# Shaping a nanobody against a VRR-NUC domain-containing protein

The surface this nanobody covers on its target, a VRR-NUC domain-containing protein, is built from two helices and the strands and loops beside them. It mixes charged side chains with hydrophobic ones. All structures and binding effects described here are computed; none is measured.

Target: MSESKLQKKILDWLKENGCWVFKTVVCNRSGIPDVIGCTPKGRLFGIEVKYGSNKASQLQEYNLREIAKRGGIAILAYDLETVKKEISNE

Starting nanobody: QVQLQESGGGLVQAGGSLRLSCAASGSPISLLITTWYRQAPGKQREWVATMFRGGSTNYASSVEGRFTLSRDNAKNTVYLQMNSLKPEDTAVYYCNLIRGGNEYWGQGTQVTVSS

In silico complex, binder last:
Amino acid sequence: MSESKLQKKILDWLKENGCWVFKTVVCNRSGIPDVIGCTPKGRLFGIEVKYGSNKASQLQEYNLREIAKRGGIAILAYDLETVKKEISNE
Amino acid sequence: QVQLQESGGGLVQAGGSLRLSCAASGSPISLLITTWYRQAPGKQREWVATMFRGGSTNYASSVEGRFTLSRDNAKNTVYLQMNSLKPEDTAVYYCNLIRGGNEYWGQGTQVTVSS
């Protein structure tokens, strides 16, 4: 398993479950979550995908907290199950 | 309403250890994003560590390897274990909780590391 394979599984699951979602590539701000979207109920989410012992940078962590402070769903995910749980509890 | 109480600060010699507690009420701690910040006199408040709702943790480079977050759901408390303390770790430590777009701050607990 790799980080990119995990990210693909997460994107696929989100699409299969009614989310509008995309992978970020180039943004005018640094440390934006890898995966941005909204749930069928219109709630914004940002997901930073990591694998193994890799860590989110300080800026990535900051951006996740900024999303959460505004009522969005902020996820630091090392597996698909975390994403399923957090999105389904929406 | 979510509320929190910090504890565990104090005076310790360099190389020593302390465990800070952030005890929450009004929400299960597993539904909260818990962040520790610290602020030394005359300096900007700095991020120390975060525990996300799923249990994932992340640390500032200045404390990684020395500080460890853990969570006890039965006591509704997040702990910050601080080992190998240095004089530069001296600060007021603040616990911050985020739930559903709301942010909650503690009053802070003083940590003083003497050389």

Residues are numbered sequentially along each chain, without an antibody numbering scheme. Every mutation is in the binder, and each step is compared with the running best.

At the start, the binder's framework residues Y37 and W47 meet the target's R65. CDR2 reaches from target E61 across L76 to E86, while CDR3 rests on target A68 and K69.

## Step 1

Does S56→V/G101→D improve, impair or maintain binding?

Prediction: It likely impairs binding. Binder S56, in CDR2, hydrogen-bonds to the target's L76 backbone, and G101, in CDR3, makes a backbone hydrogen bond with target A68. Valine lacks serine's hydroxyl and aspartate is less flexible than glycine, but the variant has no reliable pose to show whether either matters.

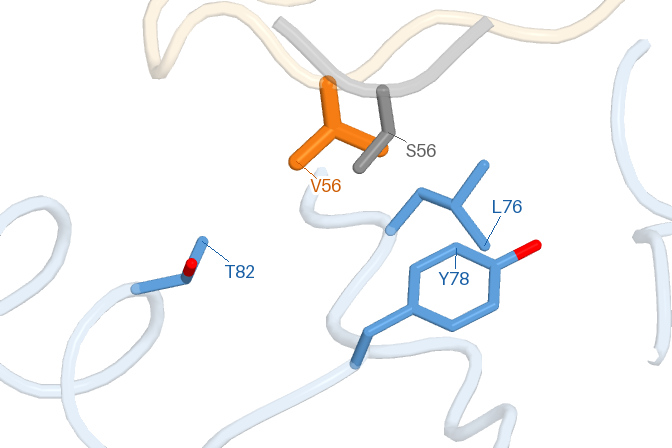
S56→V near target L76, Y78 and T82, with the old side chain gray, the new one orange and target residues blue. Here and below, any dashes link polar atoms that lie close in one sampled model; the text goes by what most predictions agree on, which may be fewer bonds.

## Step 2

How does I33→Y/G101→D change binding?

Prediction: It boosts binding. In CDR1, I33 only grazes target A68 and A74. Tyrosine packs on both and hydrogen-bonds to the A74 backbone, plausibly outweighing the loss of G101's hydrogen bond and binder E103's salt bridge to target K69. Both mutations enter the running best.

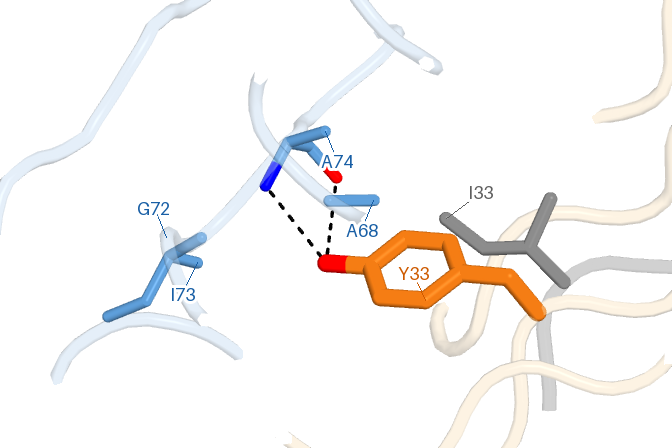
I33→Y beside target A68, G72, I73 and A74.

## Step 3

Is R53→Y/G54→D positive, negative or null for affinity?

Prediction: Strongly negative, most likely. Both CDR2 residues hold the target's E86, R53 by a salt bridge and G54 through its backbone. No dependable pose emerges, perhaps because the mutations remove a positive charge and add a negative one beside that glutamate.

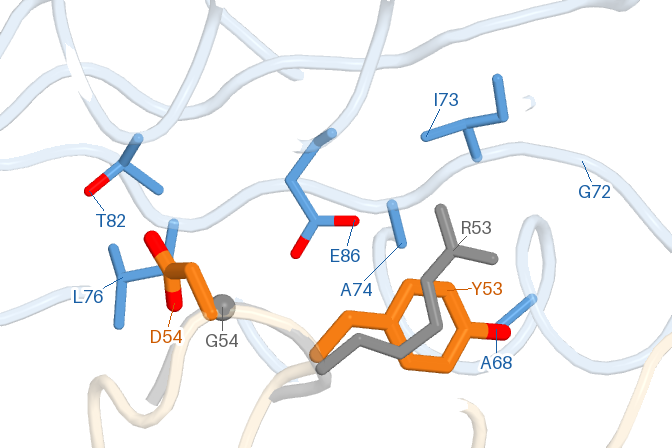
R53→Y/G54→D laid onto the earlier design's pose, near target I73, T82 and E86.

## Step 4

Will S56→V/N58→A strengthen, weaken or preserve binding?

Prediction: It likely strengthens binding. These CDR2 mutations give up hydrogen bonds to the target's A56, E61 and L76. In return, binder V56 packs against target Y78 as well as L76, a patch that seems to suit a nonpolar side chain. Both are carried forward. Since S56→V also appears in step 1, its context evidently matters.

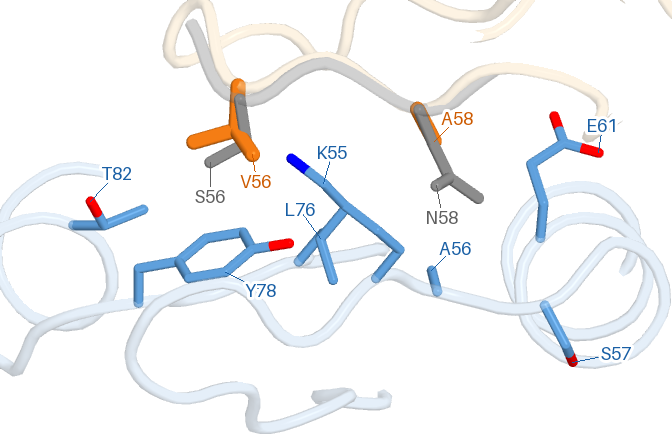
S56→V/N58→A near target A56, E61, L76 and Y78.

## Step 5

What does R53→W/I98→W do to binding?

Prediction: It erodes binding severely. Tryptophan cannot reproduce R53's salt bridge to target E86, and it may be too bulky where CDR3's I98 fits against target A68 and K69. The model cannot place this variant with confidence.

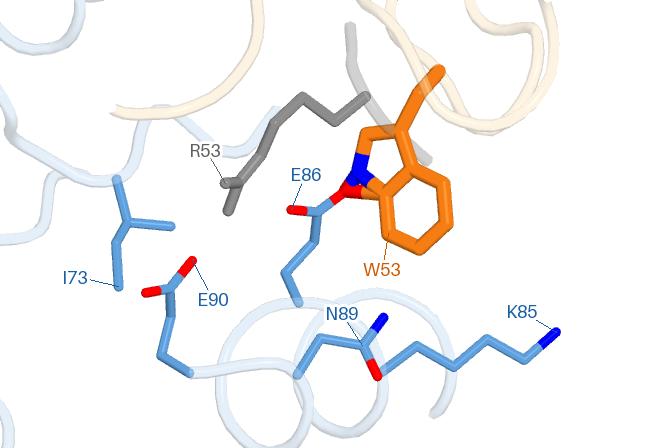
R53→W near target I73, K85, E86, N89 and E90.

## Step 6

Would you rate T35→S/E103→I positive, negative or null for affinity?

Prediction: Very negative, most likely, with no trustworthy pose. CDR1's T35 packs on target R65, while CDR3's E103 now forms a salt bridge with that arginine and touches K69. Losing an acid beside two basic residues could be costly, as could losing threonine's methyl group.

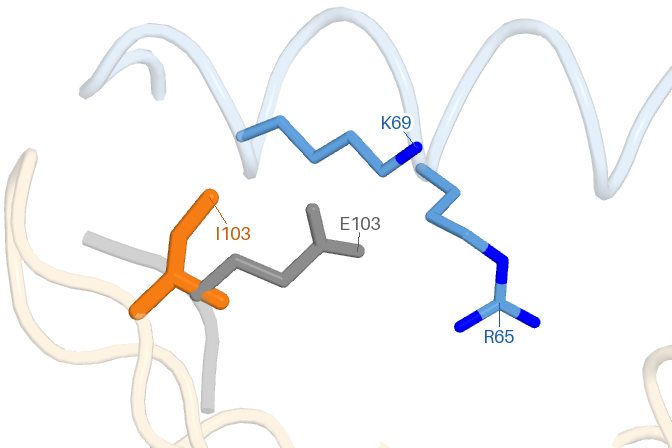
E103→I beside target R65 and K69.

## Step 7

Does T35→V/T50→Q improve, impair or maintain binding?

Prediction: It likely impairs binding greatly, and the pose becomes uncertain. Valine keeps threonine's shape next to target R65. Glutamine, however, is longer than CDR2's T50, so it may not fit where that threonine packs on and hydrogen-bonds to target E61.

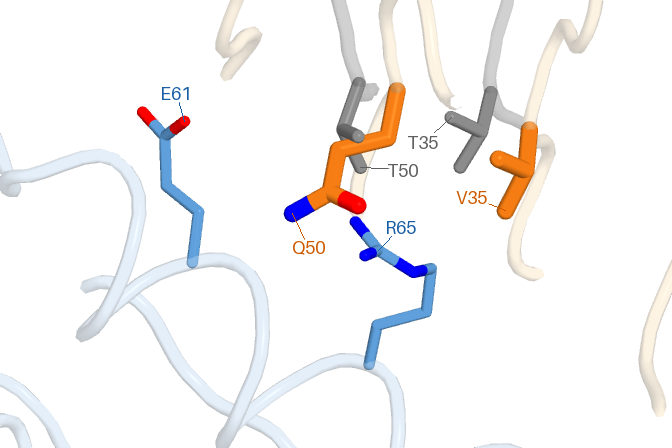
T35→V/T50→Q beside target E61 and R65.

## Step 8

How does G54→K/I98→D affect binding?

Prediction: It erodes binding sharply, leaving no credible pose. Lysine adds bulk where G54's backbone meets target E86, and aspartate replaces I98's hydrophobic contact with target A68 and K69. Both new charges look complementary, so shape may matter more here.

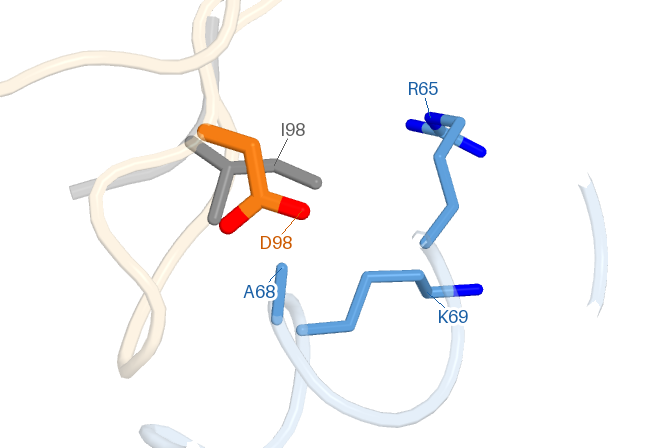
I98→D laid onto the earlier design's pose, near target R65, A68 and K69.

## Step 9

Is R53→N/A58→K positive, negative or null for affinity?

Prediction: Strongly negative, most likely. Asparagine is neutral and cannot form R53's salt bridge to target E86. Lysine introduces a long, charged chain where binder A58 just brushes target A56 and L76. Without a reliable pose, either remains suspect.

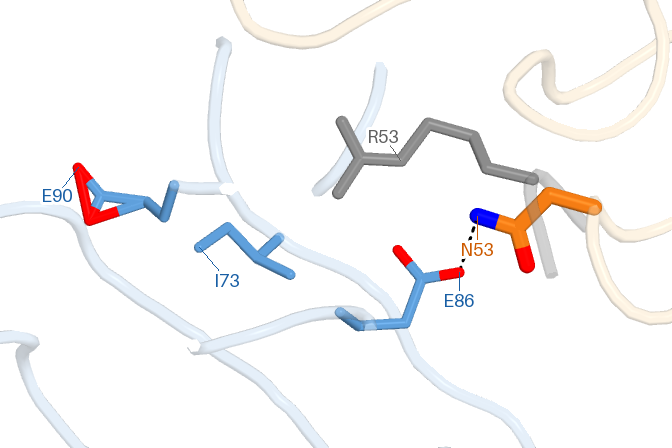
R53→N near target I73, E86 and E90.

## Step 10

Will F52→L/T57→I strengthen, weaken or preserve binding?

Prediction: It likely weakens binding a great deal, and no convincing pose remains. In CDR2, F52 covers the target's hydrophobic L64, A74 and L76, whereas T57 hardly reaches L76. Leucine may leave the space under that ring poorly filled.

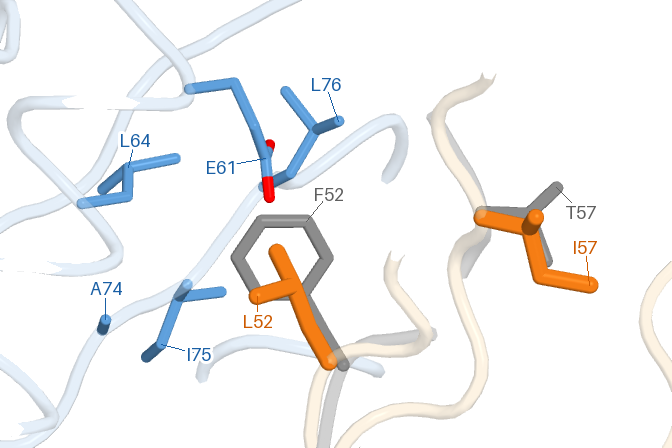
F52→L/T57→I near target L64, A74 and L76.

## Step 11

What does Y33→F/T35→L do to binding?

Prediction: It erodes binding severely. Phenylalanine lacks the hydroxyl for Y33's hydrogen bond to the target's A74 backbone, and leucine changes the shape presented to target R65. The variant cannot be placed reliably, so the cause stays open.

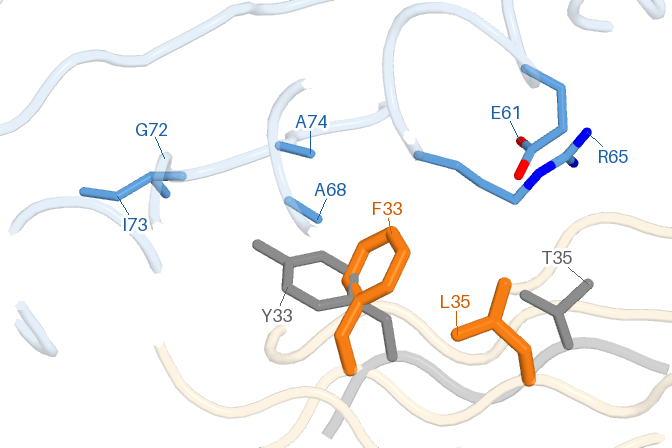
Y33→F/T35→L near target R65, A68 and A74.

## Step 12

Would you rate T35→Y/V56→I positive, negative or null for affinity?

Prediction: Null, most likely. Binder Y35 packs on target E61 as well as R65, and I56 keeps valine's contacts with target L76 and Y78. Binder W47 loses a hydrogen bond to target E61, and E103 its packing on K69, so gains and losses may cancel. Neither mutation is kept.

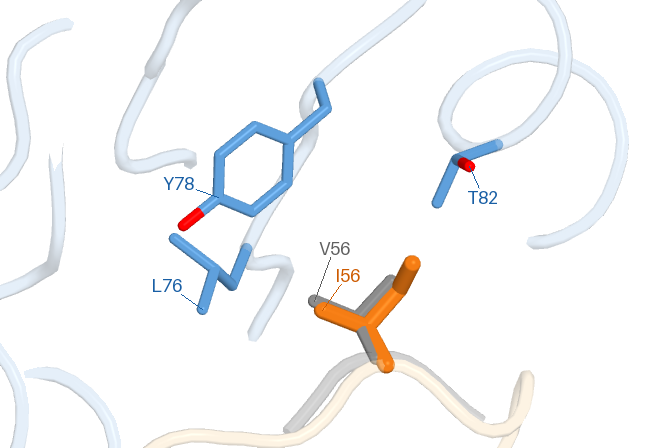
V56→I beside target L76, Y78 and T82.

## Step 13

Does Y33→F/G100→R improve, impair or maintain binding?

Prediction: It likely impairs binding. F33 packs on target R65, A68 and A74 but loses the hydrogen bond to the A74 backbone. In CDR3, arginine replaces a glycine that scarcely touches the target and presses against target R43, where like charges probably repel.

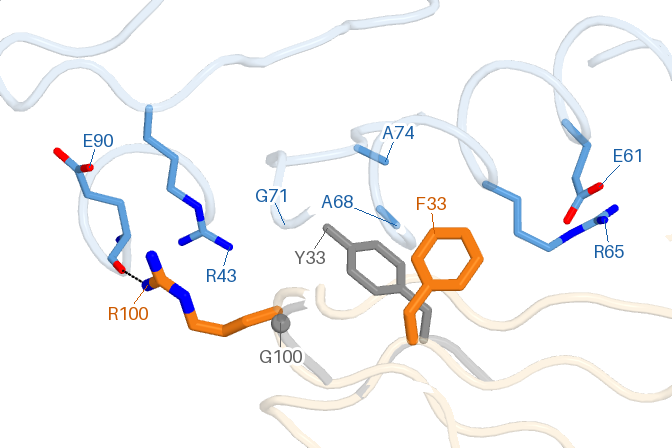
Y33→F/G100→R near target R43, R65, A68 and A74.

## Step 14

How does T35→V/G54→A change binding?

Prediction: It boosts binding. V35 still packs on target R65, now joined by binder W47. A54 keeps the backbone hydrogen bond to target E86 and adds packing against it. These small changes seem to tighten the fit, and both join the running best. Valine's acceptability here also points to T50→Q as the trouble in step 7.

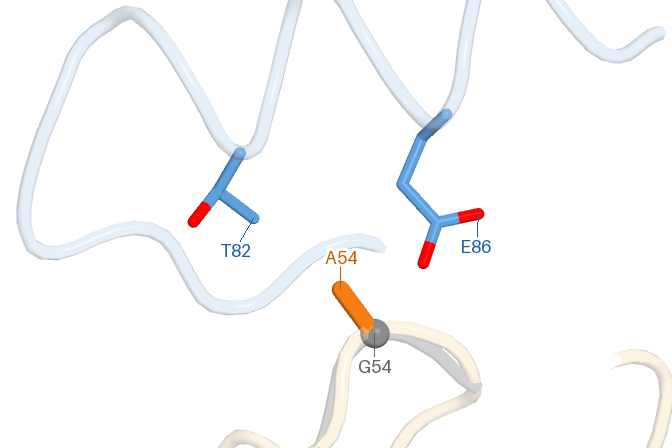
G54→A beside target T82 and E86.

## Step 15

Is G100→N/D101→N positive, negative or null for affinity?

Prediction: Null, most likely. N100 only skims the target around R43 and G71, and N101 packs on target R70 as aspartate does. A negative charge at binder position 101 thus appears dispensable. The running best is unchanged.

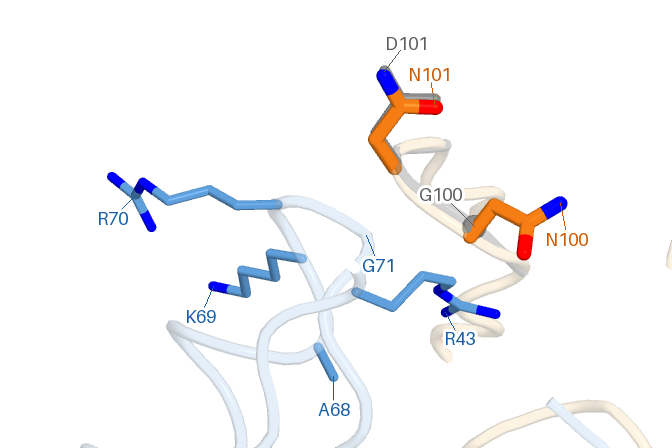
G100→N/D101→N near target R43, K69, R70 and G71.

## Step 16

Will T50→S/R53→G strengthen, weaken or preserve binding?

Prediction: It likely weakens binding drastically, with no dependable pose. Serine keeps T50's hydroxyl but offers less packing against target E61. Glycine removes R53's salt bridge to target E86 altogether, plausibly the greater loss.

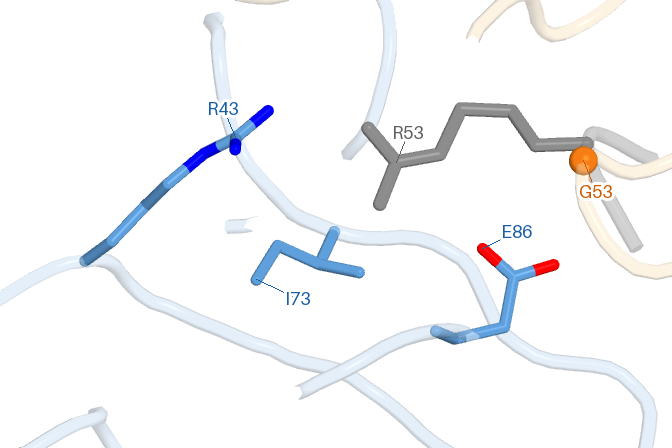
R53→G near target R43, I73 and E86.

## Step 17

What does Y33→I/D101→G do to binding?

Prediction: It erodes binding. Undoing step 2 leaves I33 just grazing target A68 and A74, without the hydrogen bond, while G101 gives up packing on target R70. A new salt bridge from binder R53 to target E90 apparently does not compensate.

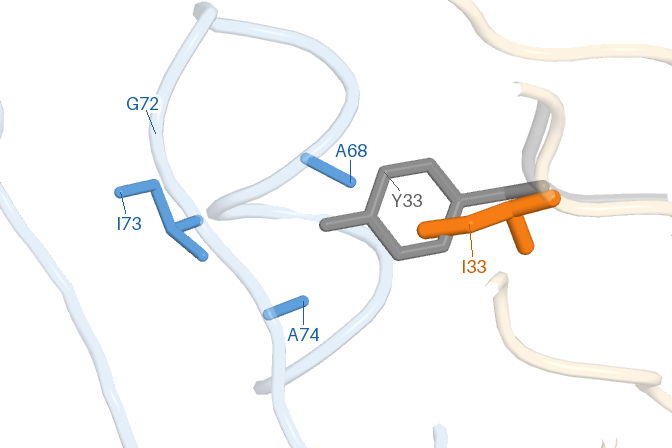
Y33→I beside target A68, G72, I73 and A74.

## Step 18

Would you rate Y33→I/R53→N positive, negative or null for affinity?

Prediction: Strongly negative, most likely. The pair removes both the hydrogen bond to target A74 and the salt bridge to target E86, and no credible pose survives. Because Y33→I retains a pose in step 17, R53→N probably accounts for the further damage.

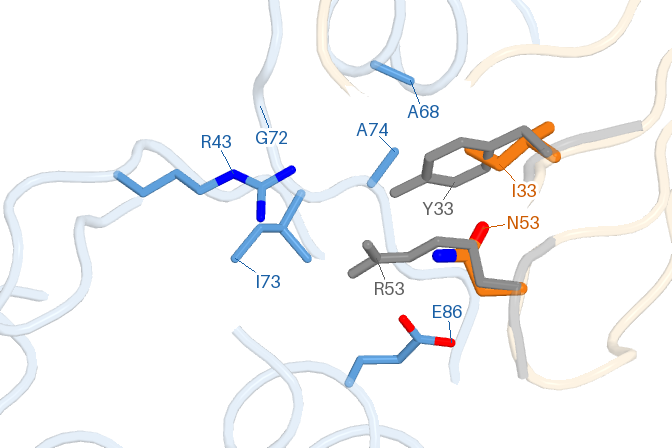
Y33→I/R53→N near target R43, A68, A74 and E86.

## The resulting design

The overall best comes from step 14 and carries I33→Y/T35→V/G54→A/S56→V/N58→A/G101→D. It is predicted to bind far better than the starting nanobody, with a confidently modelled interface.

Final nanobody: QVQLQESGGGLVQAGGSLRLSCAASGSPISLLYTVWYRQAPGKQREWVATMFRAGVTAYASSVEGRFTLSRDNAKNTVYLQMNSLKPEDTAVYYCNLIRGDNEYWGQGTQVTVSS

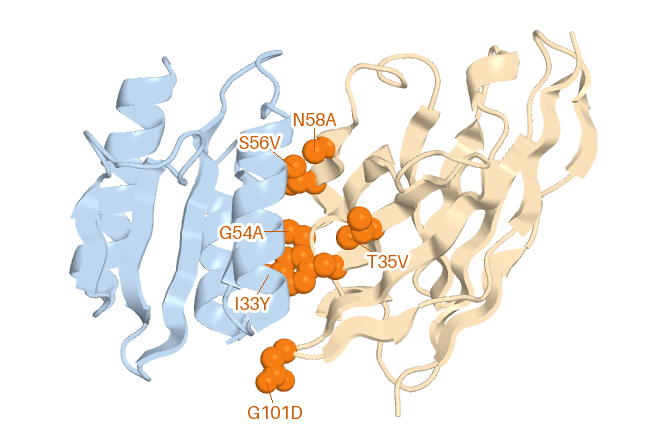
The final complex, with the target pale blue, the binder pale orange and side chains that differ from the start as orange spheres.

## What this target wants

Mutations always come in pairs here, so single-position preferences are inferences.

The predictions favor covering the target's hydrophobic patch with binder Y33 on A68 and A74, F52 on L64, A74 and L76, and valine or isoleucine at position 56 on L76 and Y78. Tyrosine at 33 also supplies a hydrogen bond to the target backbone.

At target E86, they favor R53 with a small neighbor such as A54. Every variant that replaces this arginine loses its pose.

Along the target helix running from Q58 to R70, they favor T50 against E61, a compact V35 against R65, I98 against A68 and K69, and an acidic E103 nearby. The framework contributes through Y37 and W47 on that helix, S61 on target Q58, and E64 in a salt bridge with target K55.

The predictions argue against charged residues at binder position 54, tryptophan or aspartate at 98, lysine at 58, glutamine at 50, leucine at 52, and arginine at 100 beside target R43.